The target is an Rrf2 family transcriptional regulator from Bacteroides cellulosilyticus.

Target sequence: MLTELTQTAIAVLCDISAGSHPYRTAQLHIDPEYLIGILTKLETGGLVRHRDTSFAETLSSYELVRPYTSISLLDILETLDEHLNCNYPTSEEMYQQYRAAANRLGIINHMTRIYLSEIKLNDL

Starting minibinder sequence: NAYEEMMEISQKIFEALDLLEPVIADKYPDDPKAAKEALRLIRQEKEDLREIGEFVEKLRKEREQ

In silico complex, binder last:
């Protein structure tokens, strides 16, 4: 499920990538304290870094660590600790009693992670 | 193109989940909690895939305007 946190983080990353104006982030009318929290999570997760020459705590103070064509939706979800169902291991009880079904779900979860990794920031 | 390829992959995953759902129902053992959890996981993953596809399509259309 795409939470408000995930959608806001995508807007923030796209605006940082664009570099001049926070058009998408401004449309969301975000509490400044909430925005700072998102930037902190993105920096801690290694998707953005604070620019050496900036003294402000605004979007222009940050840059992407990797090209926007290489940051995936999977990277964003994992950075925010907003795991979709495909990131959870199957329960041990299900595996022990329904081994074939647990194996099939595991294969499908792997395919889903590949799909999420193919959706890049430039697709968003 | 890349967008069409991503949507094709998503559809194949959705179809695989659709096929898996009745298999679990047919092989339901004496442990209804495990079967219920497996079905919940399948349904949640289908909903997640649908929601992601709708979100990406919405953003793509907005950029074309």
């Amino acid at each position: 499920m795409l939470t408000e946190l995930t959608q806001t983080a995508i807007a923030v990353l796209c605006d940082i990538s664009a570099g001049s104006h926070p058009y998408r982030t401004a449309q969301l009318h975000i509490d400044p304290e909430y925005l700072i929290g998102i930037l902190t999570k993105l920096e801690t997760g290694g998707l953005v870094r604070h620019r050496d020459t900036s003294f402000a705590e605004t979007l222009s103070s940050y840059e992407l660590v990797r090209p926007y064509t290489s940051i995936s939706l999977l990277d964003i979800l994992e950075t925010l600790d907003e795991h979709l169902n495909c990131n959870y291991p199957t329960s041990e009880e299900m595996y022990q009693q329904y081994r074939a079904a647990a194996n099939r779900l595991g294969i499908i979860n792997h395919m889903t992670r590949i799909y999420l990794s193919e959706i890049k920031l430039n697709d968003l | 193109n890349a967008y069409e390829e991503m949507m094709e992959i998503s559809q194949k995953i959705f179809e695989a989940l659709d096929l898996l759902e009745p298999v679990i129902a047919d092989k339901y053992p004496d442990d209804p909690k495990a079967a219920k959890e497996a079905l919940r996981l399948i349904r949640q993953e289908k909903e997640d895939l649908r929601e992601i596809g709708e979100f990406v399509e919405k953003l793509r259309k907005e950029r074309e305007q």

Every structure here is computed, and every binding outcome is a prediction from a modeled interface rather than a measurement.

What does S10T, which adds a methyl group in the binder's first helix, do to the starting design? It ranks worse, so the starting design remains the parent, the best design so far. Neither version can be placed reliably on the target, which leaves no contacts to explain the result. Threonine's branched side chain generally sits poorly in a helix, and that may contribute.

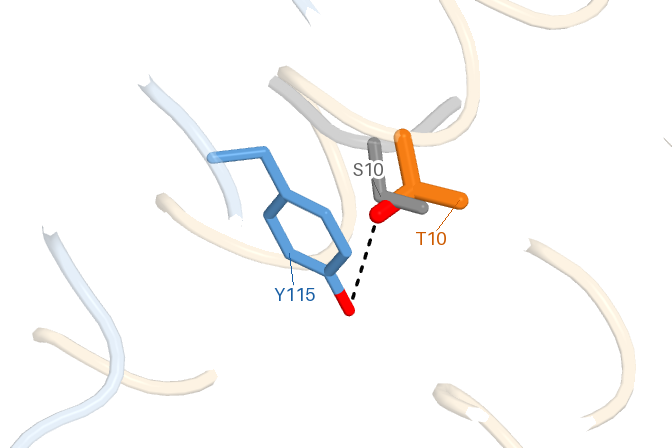
S10T is shown with target Y115, with the old side chain in gray, the new one in orange and the target in blue. Only one of the repeated predictions is pictured each time, with dashes for its possible hydrogen bonds; the text goes by what most predictions agree on, which may be fewer bonds.

How does the binder fare with A2K, near the start of the same helix? It is predicted to bind better and becomes the parent. Where the alanine version has no dependable placement, the lysine forms a hydrogen bond to the backbone of target E118, lies against target D123 and makes a salt bridge with it. A long, positive side chain plausibly suits this acidic patch.

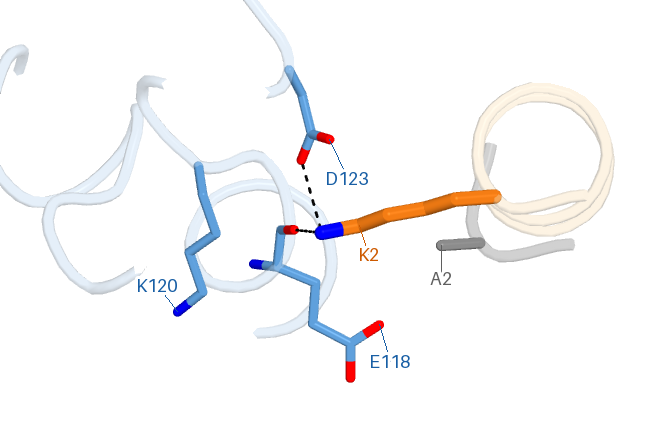
A2K is shown with target E118, K120 and D123.

What about R63Q, near the end of the second helix? The calculation disfavors it, and the arginine stays. In the parent, binder R63 donates a hydrogen bond to the backbone of target N122; with glutamine, the binder's position becomes uncertain. Glutamine can also donate hydrogen bonds, so arginine's reach or charge may be what matters.

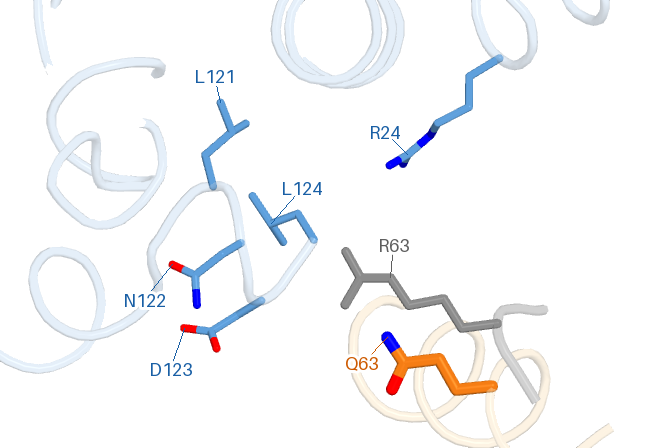
R63Q is shown with target R24, N122, D123 and L124.

What follows from I24T+R63S, one replacement in each helix? The pair ranks far worse and is dropped. The parent rests I24 against target A101 and links R63 to target N122, whereas the variant has no reliable docking arrangement. Giving up a nonpolar contact along with the arginine may loosen both ends of the interface, though the share of each replacement is unknown.

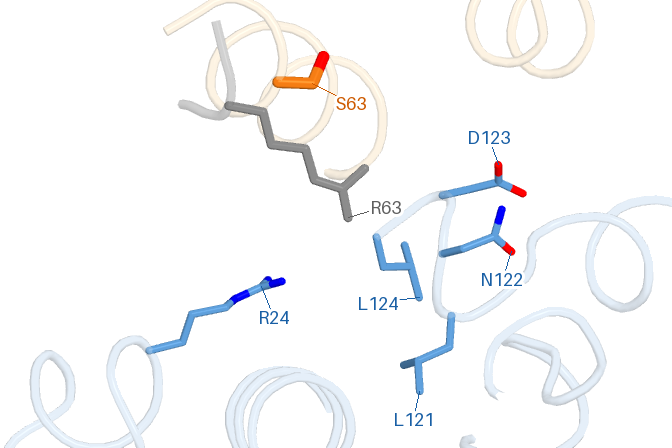
R63S is shown near target R24, N122 and D123, with the variant laid onto the earlier design's pose.

Does A38R, a long charged side chain in the second helix, change the prediction? It comes out about neutral and is not carried forward. Binder A38 touches target M94, while the arginine lies against target Y115 and forms a salt bridge with target E118. The binder adopts a different pose here, so these contacts belong to an alternative arrangement that ranks about as well as the old one.

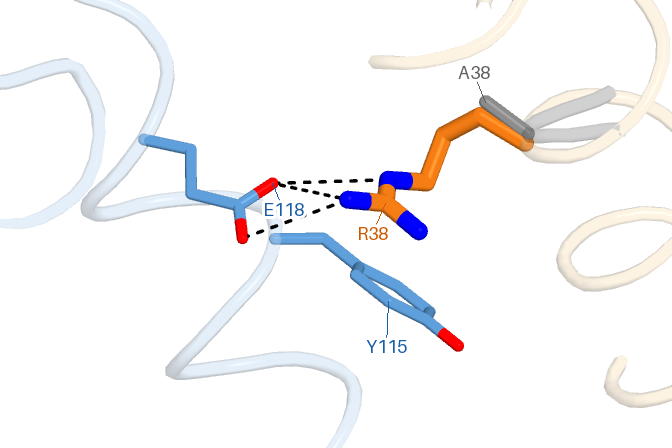
A38R is shown with target Y115 and E118, with the old binder laid onto the new pose.

What happens when E51L trades an acid for a hydrocarbon in the second helix? The design is predicted to bind worse, and the parent stands. Binder E51 hydrogen-bonds to the backbone of target M1 and L2 and also rests against that leucine. A leucine side chain cannot make those bonds, which may be why the variant can no longer be placed with confidence.

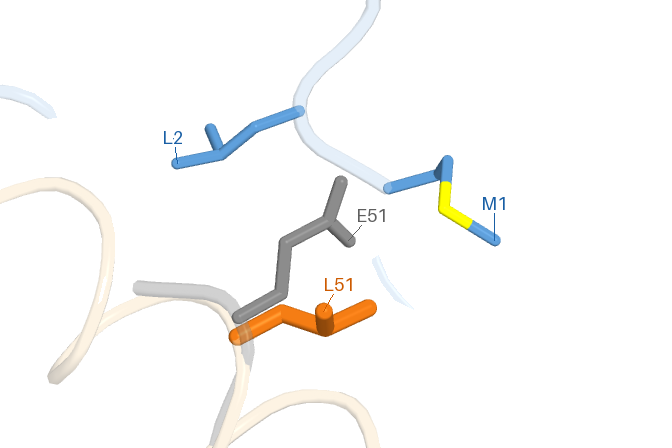
E51L is shown with target M1 and L2.

And what of L59K, which puts a charge in place of a hydrocarbon farther along that helix? It ranks far better and becomes the parent. Both side chains contact target L124, and the lysine also comes near target R24, a like charge that should repel it. The local chemistry therefore does not explain the gain.

Elsewhere, binder D48 gains a hydrogen bond to the backbone of target M1, binder I52 meets target L73, and binder F55 meets target L124. Meanwhile, binder K2, Y28 and A38 lose their packing against target D123, Y98 and M94, respectively. The benefit may come from this reseating of the second helix against nonpolar side chains.

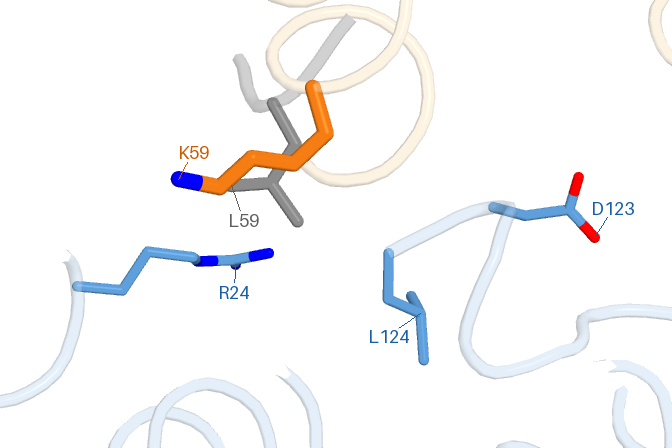
L59K is shown with target R24, D123 and L124.

Where does A34R+L41H, early in the second helix, leave the design? It ranks about level with the parent, and neither replacement is kept. Binder A34 sits against target Y98, while the arginine only grazes target Q97. Binder L41 contacts target N85 and Y88, with a backbone hydrogen bond to N85; histidine also bonds to N85 but loses the packing. Those packing contacts seem dispensable, unless the replacements offset each other.

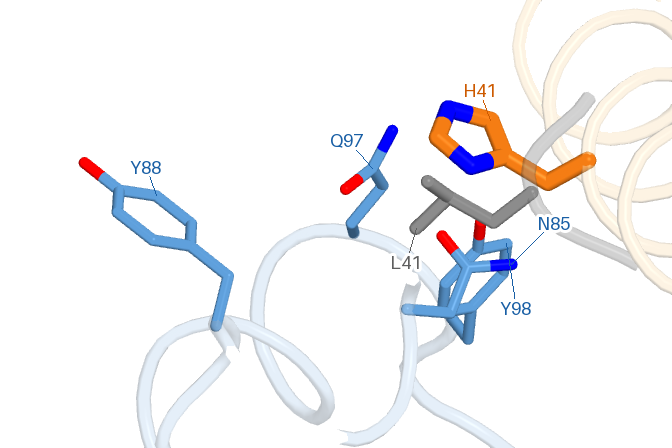
L41H is shown with target N85, Y88, Q97 and Y98.

What comes of giving a glycine in the second helix a side chain, with G53M? The replacement is predicted to be deleterious, so the glycine remains. Both residues make only glancing contact with target Y115. The extra bulk buys no real packing, but the contacts do not show why it should cost anything.

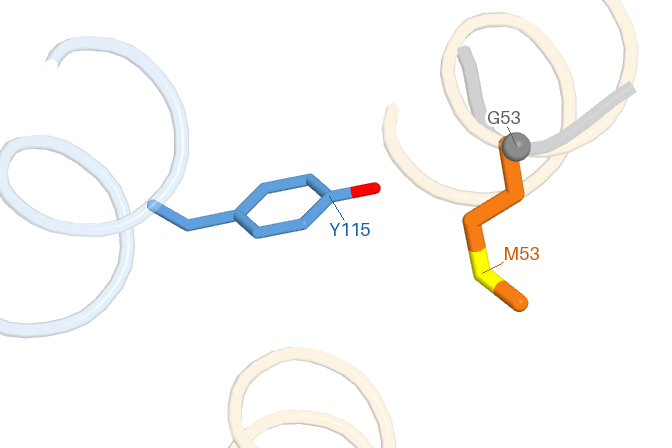
G53M is shown with target Y115.

How does the calculation treat Y28A, in the loop between the helices? It finds little difference, and the parent is retained. Binder Y28 hydrogen-bonds to the backbone of target A100 and A101, whereas alanine has no consistent contact with the target. These loop interactions apparently contribute little to predicted binding, even though they are present in the model.

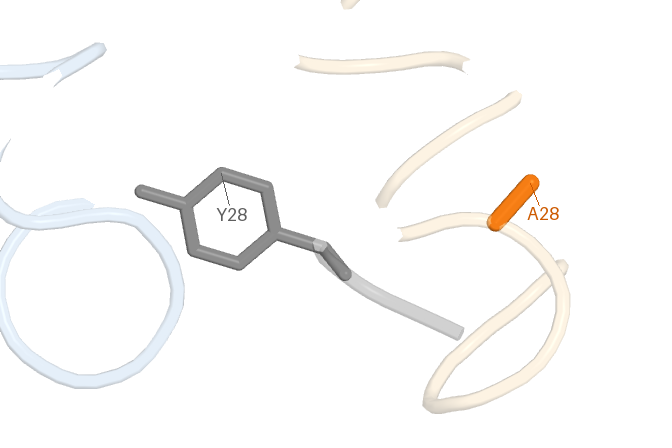
Y28A is shown with the old binder laid onto the new pose and no target residue close enough to draw.

What does a hydroxyl group do when F55Y adds it to a ring in the second helix? The effect is predicted to be neutral, and phenylalanine stays. Either ring nestles against target L2, Q7, I10 and L124. Tyrosine adds a hydrogen bond to target R24, and binder A38 regains contact with target M94. The shared ring probably does the work, while the new bond may only repay the cost of taking polar groups out of water.

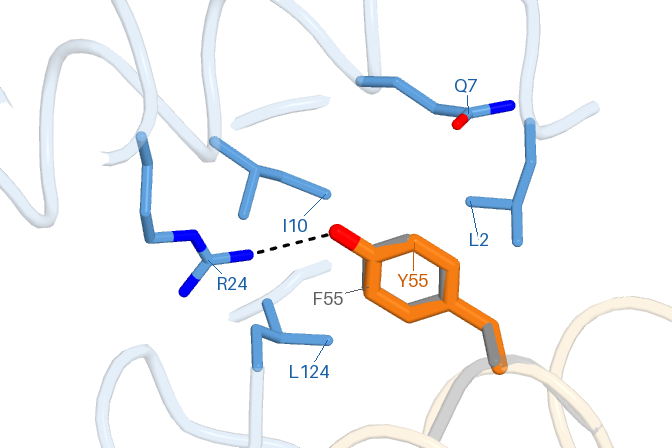
F55Y is shown with target L2, Q7, I10, R24 and L124.

How does A16P, in the middle of the first helix, compare with the parent? It ranks worse and is set aside. Binder A16 lies against target I108, but proline makes no lasting contact. Binder S10, I13 and L20 also lose their packing against target Y115, T112 and R104, respectively, while binder K2, M6 and F14 pick up target D123, Y115 and I108. Proline lacks the backbone hydrogen that holds a helix together, so a distorted helix is a likely cause.

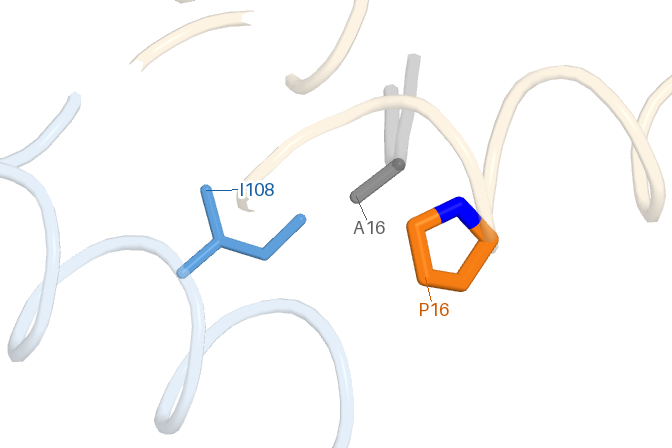
A16P is shown with target I108.

What is the result of M7E+D48T, adding an acid to the first helix and removing one from the second? The ranking hardly moves, and the parent is unchanged. Binder M7 only brushes target Y115, and glutamate finds no regular partner. Threonine keeps the packing and backbone hydrogen bond that binder D48 makes with target M1, and also reaches target L84. Binder Q44 and E45 gain hydrogen bonds to target N85 as E45 loses its bond to target T112, so the changes may roughly cancel.

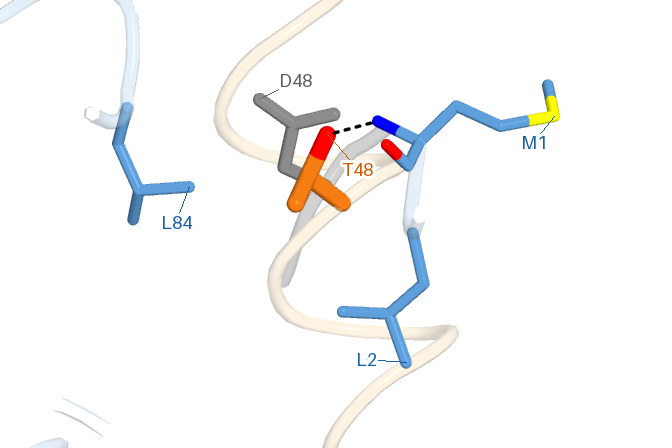
D48T is shown with target M1, L2 and L84.

Does it matter if M6L exchanges one nonpolar side chain for another in the first helix? The calculation favors the leucine, and this design becomes the parent. Methionine contacts target I119, while leucine lies against target Y115 and E118 as well. Binder K2, D31 and K59 also gain packing against target D123, Q97 and R24, respectively. The branched, less flexible leucine seems to fit this surface more fully.

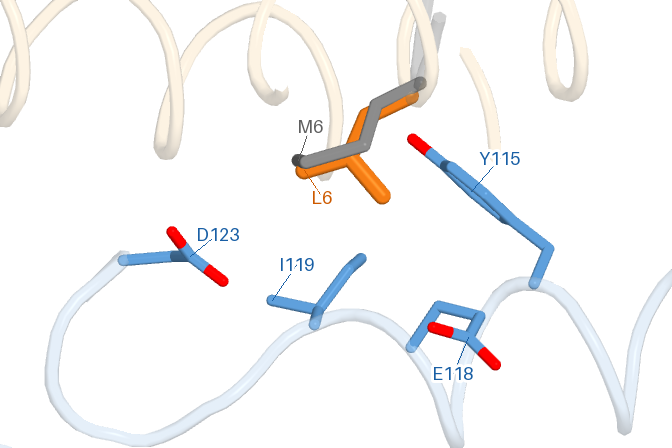
M6L is shown with target Y115, E118, I119 and D123.

What if L17A shortens a side chain farther along the first helix? Predicted binding is about the same, and the leucine is kept. Binder L17 rests on target I108, which alanine scarcely reaches. Its neighbors adjust: binder L20 leaves target A101 and L105 for I108, binder A16 moves from target I108 to M111, and binder I9 gains target E118. This repacking may make up for the missing bulk.

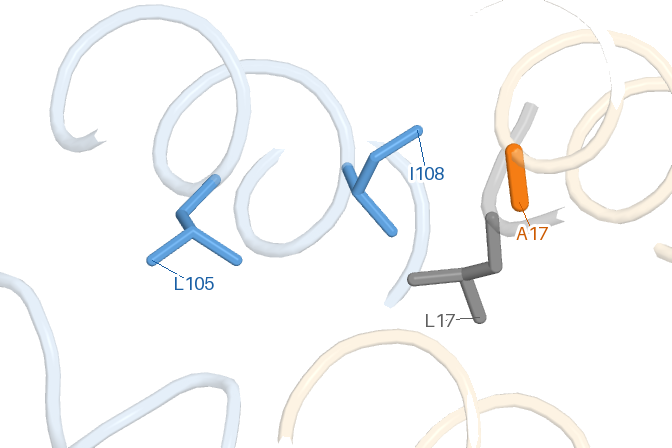
L17A is shown with target L105 and I108.

How does the design respond to A34G, near the start of the second helix? It ranks much like the parent, which stays in place. Alanine's methyl group meets target Y98, and glycine leaves only a faint contact. A backbone hydrogen bond between binder D31 and target Y98 disappears, as does the bond from binder E51 to the backbone of target L2. None of these particular contacts appears essential in this parent.

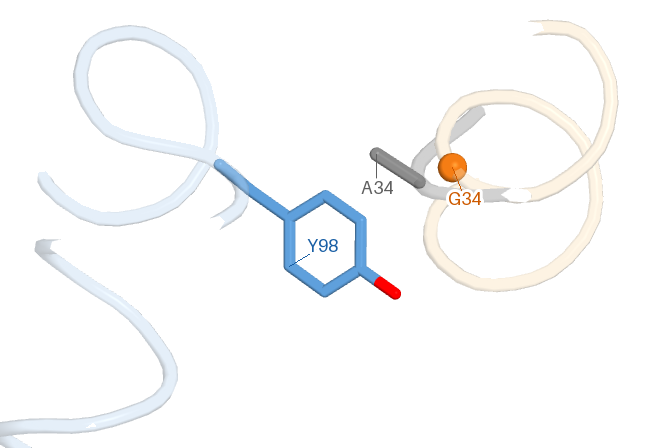
A34G is shown with target Y98, with the old binder laid onto the new pose.

What does A16M, a longer side chain in the middle of the first helix, bring? It is predicted to be neutral and is not adopted. Methionine keeps alanine's contact with target I108 and extends to target M111. There seems to be room here but little reward for filling it, which supports the idea that proline's penalty comes from the backbone.

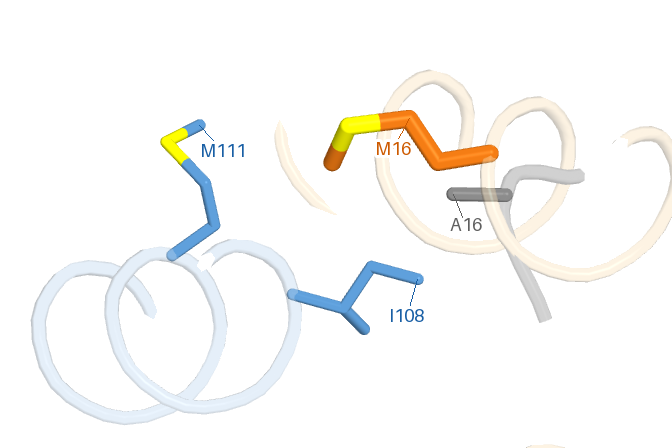
A16M is shown with target I108 and M111.

What happens when K2S+S10R moves a positive charge along the first helix? The calculation shows no clear preference, so the parent carries on. Serine gives up the bond from binder K2 to the backbone of target E118, along with its packing and salt bridge with target D123. Arginine lies against target Y115, as binder S10 does. Either the lysine matters less than when it was introduced or the arginine compensates; this round cannot tell which.

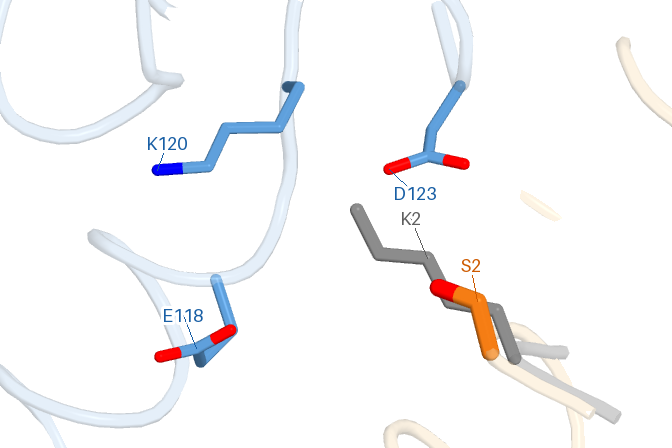
K2S is shown with target E118, K120 and D123.

How does A38L+E45H, with both replacements in the second helix, turn out? It is predicted to bind better, and both are carried forward. In the parent, binder A38 touches target M94; leucine instead meets the ring of target Y98. Histidine keeps the hydrogen bond that binder E45 makes to target T112 and adds packing against target L84, C86 and T112.

Elsewhere, binder R63 regains its bond to the backbone of target N122, and binder D31 loses its packing against target Q97. Broader packing with a preserved hydrogen bond is a plausible explanation, but neither replacement can be credited alone.

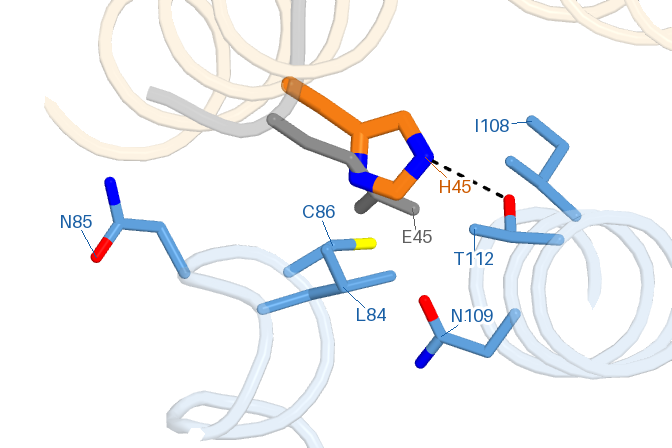
E45H is shown with target L84, N85, C86 and T112.

The best design overall carries A2K+M6L+A38L+E45H+L59K. It ranks far better than the starting design, and its interface is predicted with confidence.

Final sequence: NKYEELMEISQKIFEALDLLEPVIADKYPDDPKAAKELLRLIRQHKEDLREIGEFVEKKRKEREQ

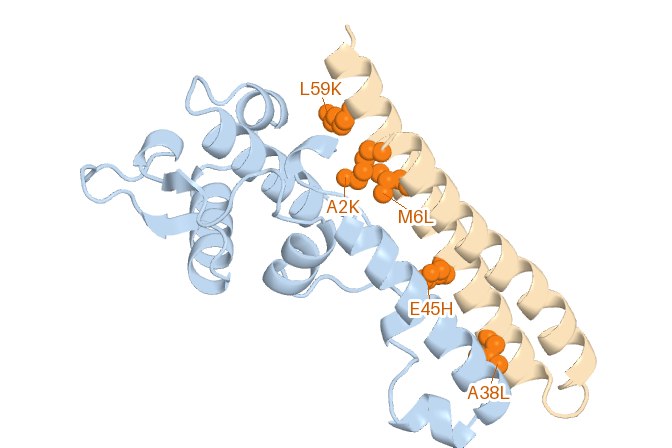
The final complex is shown with the target in pale blue, the binder in pale orange and the side chains that differ from the start as orange spheres.

So what does this target want from a binder? Along the first helix, the predictions favor a largely nonpolar face. Binder L6, I9, S10 and I13 gather around target Y115, with leucine preferred to methionine at position 6, and binder A16, L17 and L20 continue over target I108, L105 and R104. Lysine at binder position 2, beside target E118 and D123, is favored over alanine, though serine is tolerated there when paired with S10R.

Along the second helix, the favored designs set nonpolar I52 against target M1, L2, L73 and Y115, and an aromatic ring at binder position 55 against target L2, Q7, I10 and L124. Binder L49 and V56 cover target Y115 and I119. Binder L38 and H45 are favored as a pair, offering a hydrocarbon to target Y98 and a hydrogen-bonding ring to target T112. The predictions also prefer glutamate to leucine at binder position 51, arginine to glutamine at 63 and, by a large margin, lysine to leucine at 59, despite the nearby target R24.

The predictions argue against proline at binder position 16, threonine at 10, methionine at 53 and especially I24T+R63S. They are largely indifferent to trimming binder positions 17, 28 and 34 individually, or to the extra contacts of A16M and F55Y. What they appear to favor is a pair of intact helices seated on the target's nonpolar side chains, with polar groups placed to reach its backbone near both ends of its chain.